User: A glutamine, the only one in its chain, sits beside a greasy helical patch on my target, a LuxR C-terminal-related transcriptional regulator from Nocardiaceae. What does a nanobody need in order to fit there?

The target sequence: MRLSDREIEILRMWLMTESKAEVAACLHVTVATVSTHIARIREKYTRVGRPAPTKTALLVRALQDGVITIDEL

The starting nanobody: QVQLVESGGGLVQAGGSLRLSCAASGLTSNVILLGWFRQAPGKEREFVAAIIGEDFLKYADSVKGRFTISRDNSKNTQYLQMNSLKPEDTAVYYCAALIADYYDDDYFENYWGQGTQVTVSS

Co-folded model of the target and the binder:
Amino acid sequence: MRLSDREIEILRMWLMTESKAEVAACLHVTVATVSTHIARIREKYTRVGRPAPTKTALLVRALQDGVITIDEL
Amino acid sequence: QVQLVESGGGLVQAGGSLRLSCAASGLTSNVILLGWFRQAPGKEREFVAAIIGEDFLKYADSVKGRFTISRDNSKNTQYLQMNSLKPEDTAVYYCAALIADYYDDDYFENYWGQGTQVTVSS
Repeated sequence: MRLSDREIEILRMWLMTESKAEVAACLHVTVATVSTHIARIREKYTRVGRPAPTKTALLVRALQDGVITIDEL
Repeated sequence: QVQLVESGGGLVQAGGSLRLSCAASGLTSNVILLGWFRQAPGKEREFVAAIIGEDFLKYADSVKGRFTISRDNSKNTQYLQMNSLKPEDTAVYYCAALIADYYDDDYFENYWGQGTQVTVSS
């Protein structure tokens, strides 16, 4: 399973902030667009048998895969 | 409320071993990460070891092969076994936990222990 550079950027930003609105503002997109990308990222994890149905489950996956590091949190 | 309490620090000769313990109380939800960080005088706090999710172990390069992180869920305690200690390992060691919020698992919080001093003499 591989995330694109854009997917990594969105995921990292969302995991480091408290709101999708902040991510949307930083990337000059809508909150709906941010939500759509997060849903697609979750679907990718599900397809490889590593489901991430919550933000905290997704954080676990990102930490395990090195998408985000413990030092950044 | 979550509380983390470290023990097992002390003074040890280079080449020696110590085992640190971190007892947790007040756990209410899923634990995302259990880990250890350390801070030497005049330096930034650095990552040492963690258990991520259920059983994924991660170590800083500087401690791989020498340190082992583990946990005993029946005692709500995590451990850091430190072998082949070097003077460079001298630091205050902090236990850390990253825990999902009880009411909204889209939120998580860090919890830190008070720290325990480890001093490795040559």

Expert: That glutamine is Q64, and the binder's I52 and F56 in CDR2 lie against it. Binder L33, F37 and F47 gather around target I70, while I32 and the CDR3 loop cover the region from target T54 to V60. Numbering runs sequentially along each chain and follows no antibody scheme. Every structure and effect described here comes from computer prediction, with nothing measured.

User: Is F108W, in CDR3, an upgrade?

Expert: Yes, a predicted upgrade. The phenylalanine rests on target T56 and L59. Tryptophan keeps both and extends to L15 and K55, so its larger ring probably fills more of this largely nonpolar surface. This variant becomes the baseline, the design on which further edits are made.

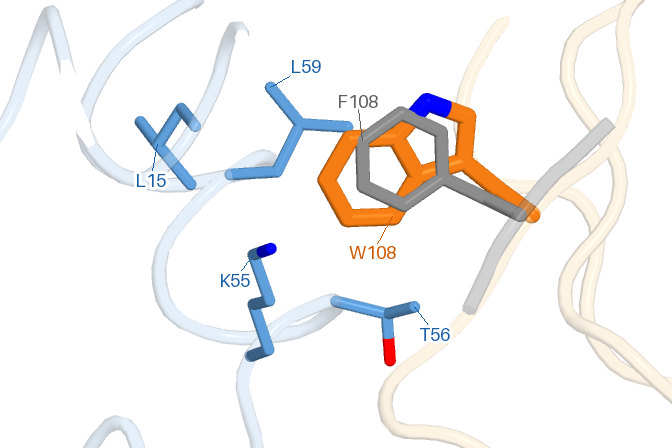
F108W is shown with the old side chain in gray, the new one in orange, and target L15, K55, T56 and L59 in blue. Throughout, dashed lines are the polar contacts of just the one model drawn; only those that persist from model to model count as bonds in the text.

User: Would a variant with L33Q and F56E bind better or worse than the baseline?

Expert: Worse, by prediction, so both are dropped. In CDR1, position 33 trades target I70 for L63. E56 still lies against target Q64, but the backbone hydrogen bond from binder I52 to Q64 disappears, although others form elsewhere. Polar groups may cover this patch less well, but the trial cannot separate the edits.

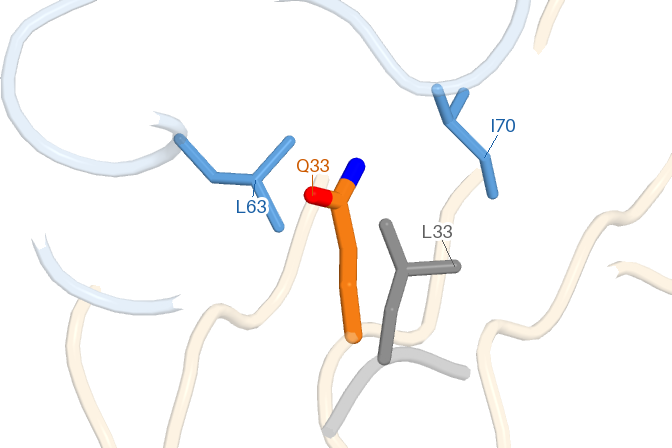
L33Q is shown with target L63 and I70.

User: In which direction do I52S and D105Y push binding?

Expert: Downward, in the model. I52 nestles against target L63 and Q64, whereas the small serine only grazes V60. In CDR3, Y105 gives up the contact with target T54 and the backbone hydrogen bond to T56. Either loss could account for the decline, and the baseline stands.

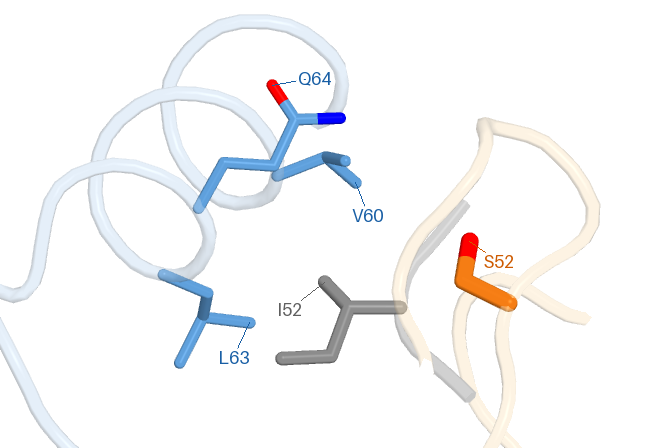
I52S is shown with target V60, L63 and Q64.

User: Is L33P with A100V an upgrade?

Expert: No, a large predicted downgrade, and neither is kept. P33 loses target I70, while V100 in CDR3 only brushes T56, as alanine does. The binder shifts, and its I52 loses target L63 and the hydrogen bond to Q64. Proline restricts the backbone and may distort CDR1, though valine could contribute.

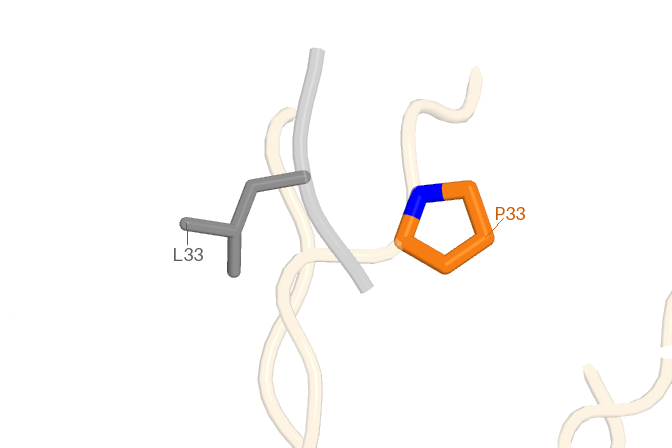
L33P is shown with the old binder laid onto the new pose and no target residue near enough to draw.

User: Would D106R with W108N, both in CDR3, bind better or worse?

Expert: The pair is expected to bind worse, so the baseline stays. R106 remains against target K55 but loses the hydrogen bond to its backbone, and it puts a positive charge beside a lysine. N108 merely skims target L59, abandoning most of the surface that tryptophan covers. Both are plausible costs.

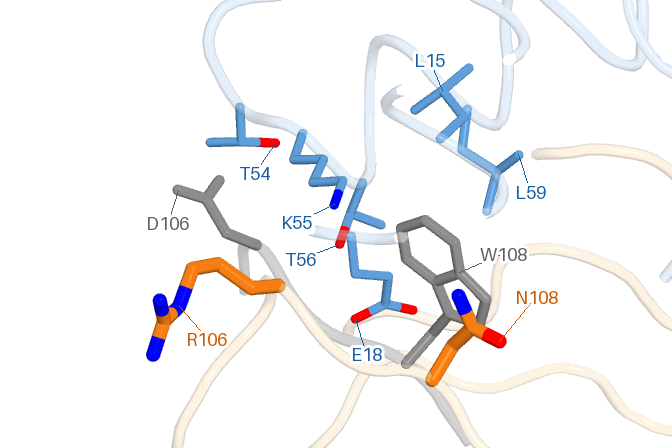
W108N and D106R are shown with target L15, E18, T54, K55, T56 and L59.

User: Which way do A50G and L98E move binding?

Expert: Sharply downward, by prediction, and both are discarded. In the baseline, A50 in CDR2 lightly touches target I70, and L98 in CDR3 sits at the edge of target L63 and L73. The variant cannot be placed reliably, so its contacts are unknown. A charge near those leucines, or a backbone loosened by glycine, might be responsible.

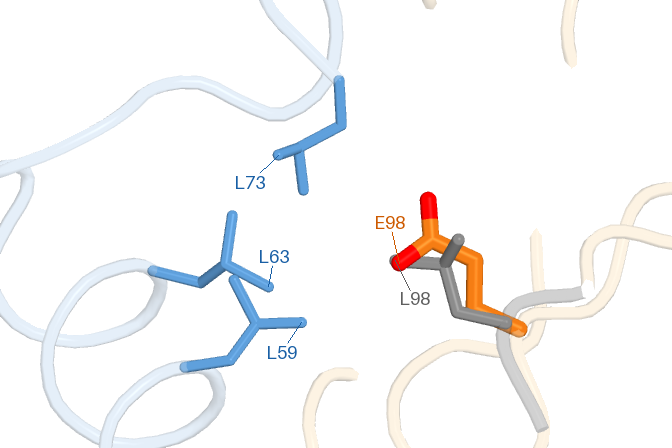
L98E is shown with target L59, L63 and L73.

User: Is A100T with Y107F an upgrade?

Expert: No, more of a sidegrade in the model. Within CDR3, T100 settles closer to target T56, and F107 closer to E18. Binder R45 also forms a salt bridge with target D71. These added contacts bring no clear predicted gain, so the edits are left behind.

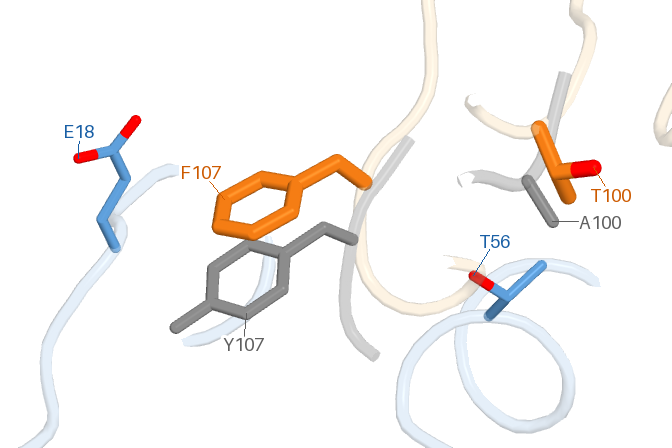
Y107F and A100T are shown with target E18 and T56.

User: Would D105T alone bind better or worse?

Expert: Neither; predicted binding is about the same. Threonine loses the contact with target T54 but preserves the backbone hydrogen bond to T56. That suggests the negative charge is dispensable here and that the placement of the main chain matters more. The baseline keeps D105.

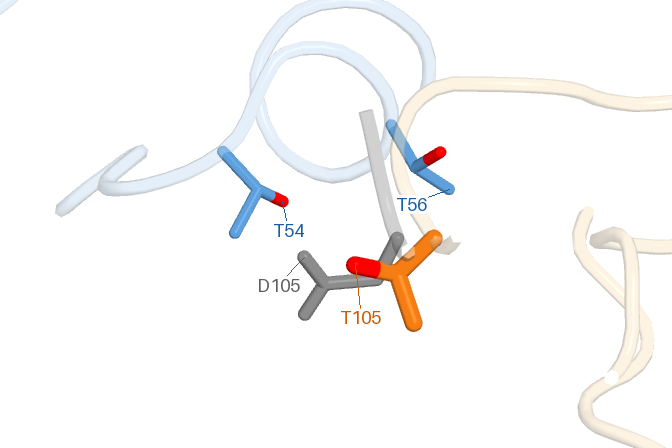
D105T is shown with target T54 and T56.

User: In which direction do I32L and W108N push binding?

Expert: Steeply downward, as computed, and neither carries forward. In the baseline, I32 in CDR1 covers target T56, L59 and V60, sharing T56 and L59 with binder W108. The variant has no dependable docked arrangement. Reshaping one hydrophobic side chain while removing its partner may leave their shared patch poorly covered.

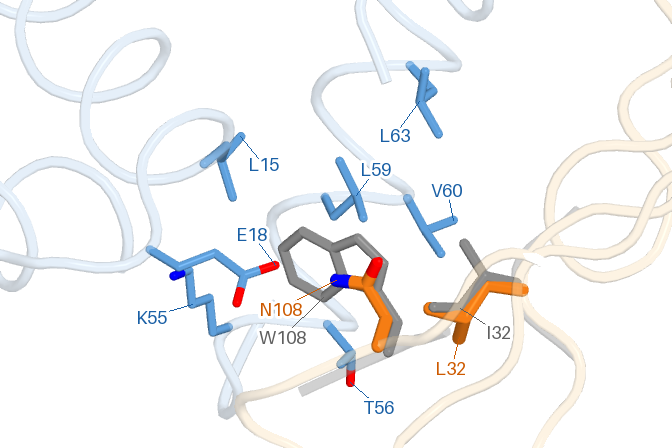
I32L and W108N are shown with target L15, E18, K55, T56, L59, V60 and L63.

User: Is F56H with D106W an upgrade?

Expert: No, a predicted downgrade, so the baseline holds. H56 still meets target Q64. W106 lies against target E18 and K55 but lacks the hydrogen bond to the K55 backbone, and binder W108 slips off target T56. The extra bulk may disturb CDR3, although the more polar histidine could also matter.

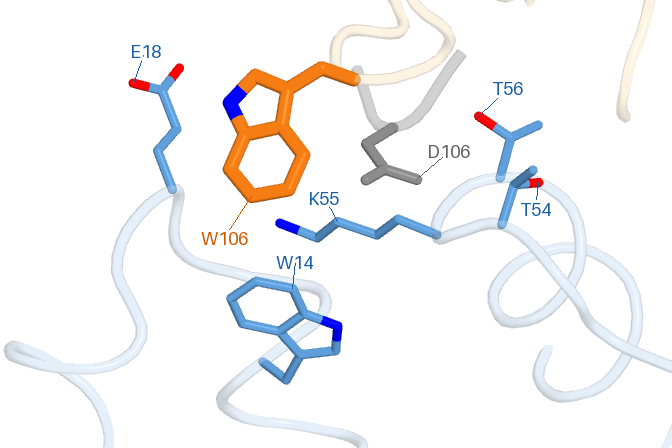
D106W is shown with target W14, E18, T54, K55 and T56.

User: Would W108V by itself bind better or worse?

Expert: Far worse, in the prediction. Valine retains target L59 but no longer reaches L15, K55 or T56. Because this edit stands alone, it suggests that hydrophobicity is not enough and that the position needs the breadth of a large ring. W108 stays.

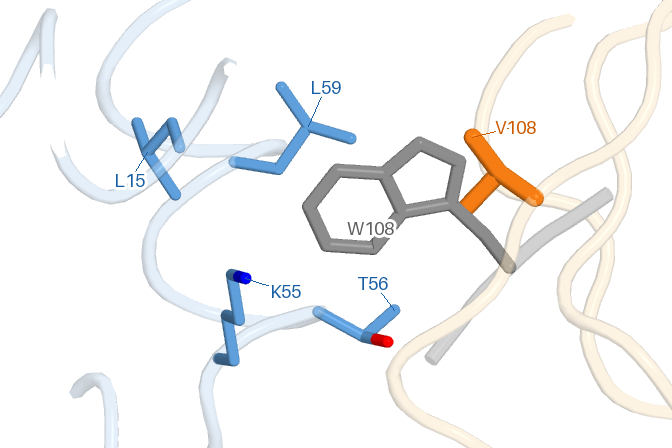
W108V is shown with target L15, K55, T56 and L59.

User: Which way do L33W and L57P push binding?

Expert: Upward, by prediction, and both join the baseline. W33 rests on target I70 as leucine does, while position 57 in CDR2 makes no lasting target contact before or after. Binder I52 now reaches I70 too, A100 closes on target T56, and D105 bonds to the T56 backbone, though D106 loses its bond to target K55. A broader ring or a stiffer CDR2 could be improving the fit, and the trial cannot say which.

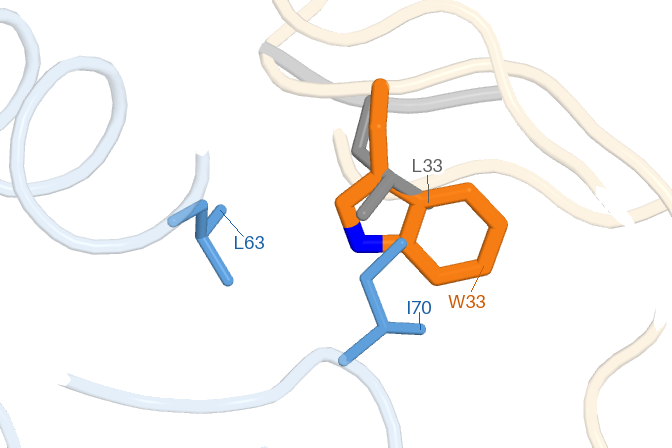
L33W is shown with target L63 and I70.

User: Is I52R with A100V an upgrade?

Expert: No, a severe downgrade in the model, and both are dropped. Baseline I52 lies among target V60, L63, Q64 and I70, with A100 against T56. No trustworthy pose emerges for the variant. A long, charged arginine seems ill suited to that mostly oily setting, but valine's share is unresolved.

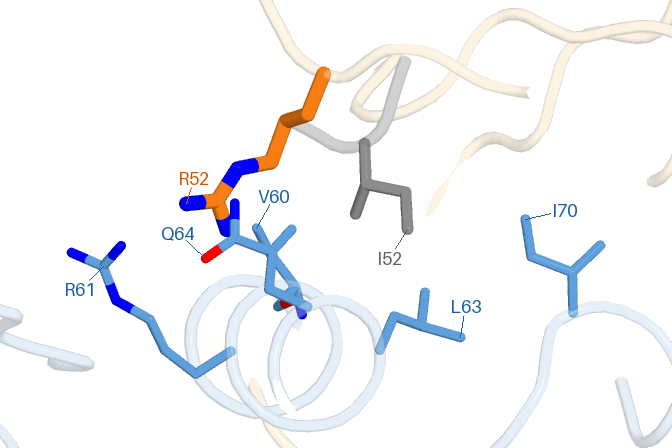
I52R is shown on the earlier design's pose with target V60, R61, L63, Q64 and I70.

User: Would G53V with Y107K bind better or worse?

Expert: Better, as predicted, making this the new baseline. In CDR2, glycine hardly reaches target V60 and Q64, whereas valine presses on V60 and bonds to Q64 through its backbone, taking over both roles from binder I52. Binder E54 gains a salt bridge to target R61, and F37 meets target D71. Position 107 has no stable target contact either way, so valine is the likelier cause, though it is never tested alone.

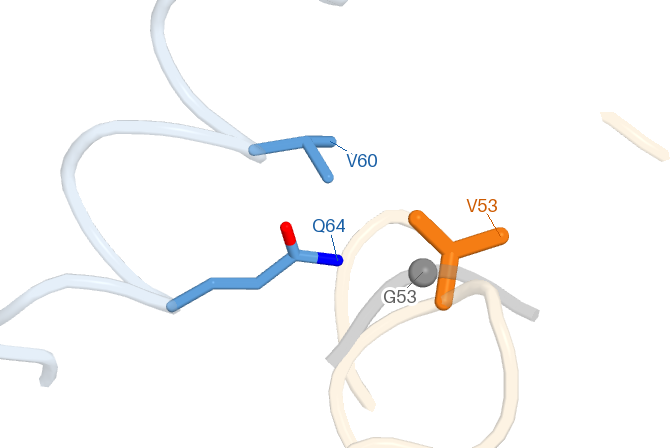
G53V is shown with target V60 and Q64.

User: In which direction do E54T and D106N push binding?

Expert: Nowhere; predicted binding stays put, and so does the baseline. T54 in the binder's CDR2 gives up the salt bridge to target R61 and only grazes Q64, while N106 eases away from target K55. Apparently neither acidic side chain is essential, perhaps because water competes for such charges.

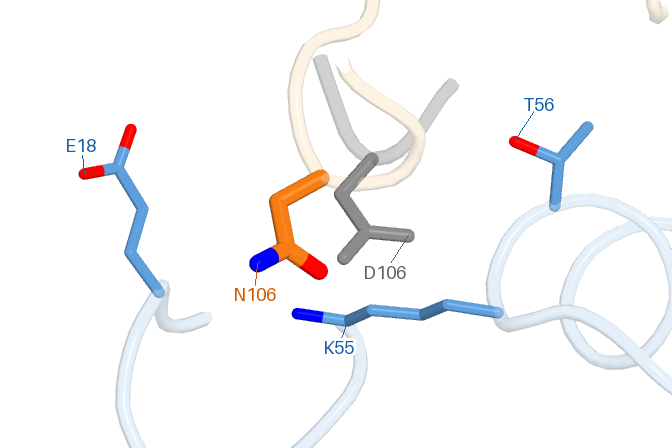
D106N is shown with target E18, K55 and T56.

User: Is D104N with W108Y an upgrade?

Expert: No, a computed downgrade, and neither is kept. Position 104 in CDR3 has no consistent target contact in either form. Tyrosine keeps target K55 and L59 and bonds to the L15 backbone, but loses tryptophan's close fit against L15 and T56 and its hydrogen bond to T56. The smaller ring is the more likely cost.

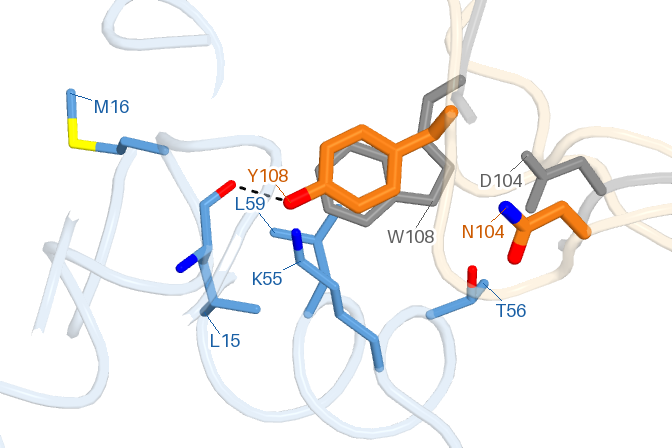
W108Y and D104N are shown with target L15, M16, K55, T56 and L59.

User: Would E54Y with D106N bind better or worse?

Expert: Neither; the model puts it about level with the baseline, which is retained. Y54 exchanges the salt bridge to target R61 for contact with V60. N106 hydrogen bonds to target K55, and binder D105 draws closer to target T54 and K55. The gains and losses may simply balance.

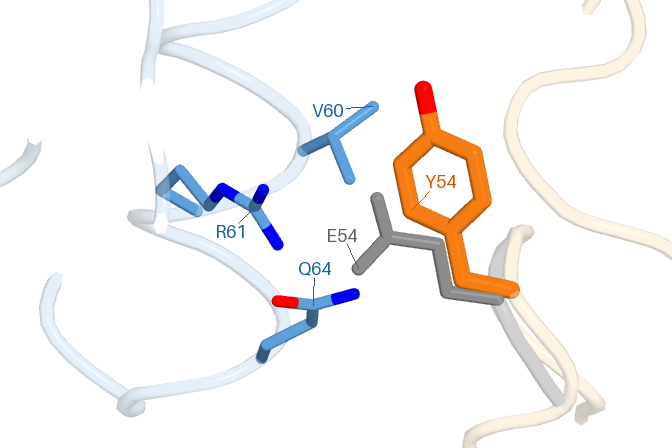
E54Y is shown with target V60, R61 and Q64.

User: Which way does I52R alone move binding?

Expert: Far downward, by prediction, so I52 stays. Isoleucine fits against target L63, Q64 and I70, and with arginine the binder finds no convincing placement. This edit is therefore damaging even without A100V, probably because it forces bulk and charge into a nonpolar contact.

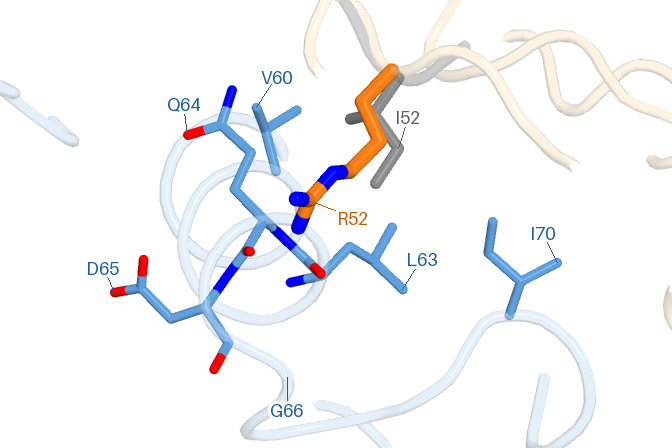
I52R is shown on the earlier design's pose with target V60, L63, Q64, D65, G66 and I70.

User: Is D106E an upgrade?

Expert: No, a predicted sidegrade. Glutamate lies against target K55 just as aspartate does, with the same charge, and its extra length seems to add nothing. The baseline keeps D106.

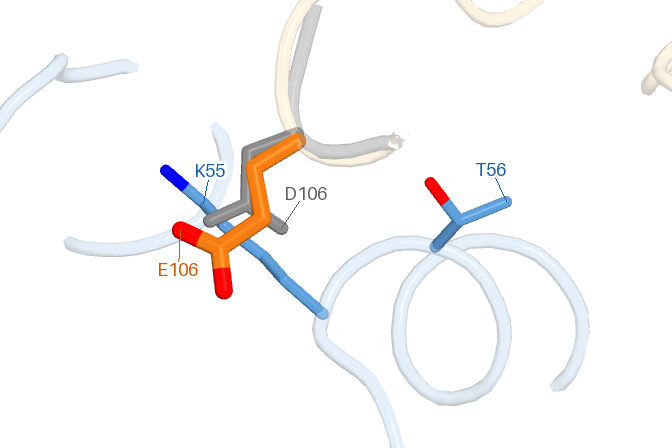
D106E is shown with target K55 and T56.

User: Which design comes out best overall?

Expert: The one carrying F108W, L33W, L57P, G53V and Y107K. It is predicted to bind far better than the starting nanobody, and its interface is modelled with confidence.

Its sequence: QVQLVESGGGLVQAGGSLRLSCAASGLTSNVIWLGWFRQAPGKEREFVAAIIVEDFPKYADSVKGRFTISRDNSKNTQYLQMNSLKPEDTAVYYCAALIADYYDDDKWENYWGQGTQVTVSS

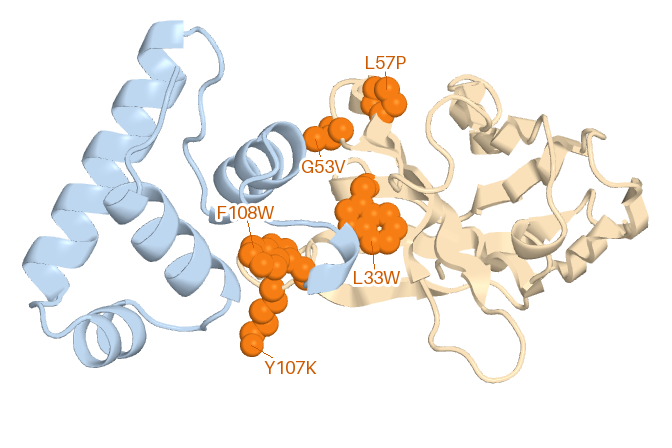
The final complex is shown with the target in pale blue, the binder in pale orange, and side chains that differ from the start as orange spheres.

User: What does this target want from a binder?

Expert: The predictions favor broad hydrophobic coverage, supported by hydrogen bonds to target T56 and Q64. The clearest preferences are tryptophan at binder position 108, spanning target L15, K55, T56 and L59, and isoleucine at 52, against target L63, Q64 and I70.

They also favor a large nonpolar residue at 33, joining framework F37 and F47 around target I70, and valine at 53 against target V60, though both lessons come from paired edits. Binder I32 over target T56 and L59, and F56 beside target Q64, seem worth keeping. Binder positions 54, 105 and 106 are more forgiving: each can lose its negative charge with little predicted change.

The things to avoid are a smaller side chain at 108 and arginine at 52. Paired trials also caution against glutamine or proline at 33, serine at 52, a charge at 98, and bulky aromatics at 105 or 106.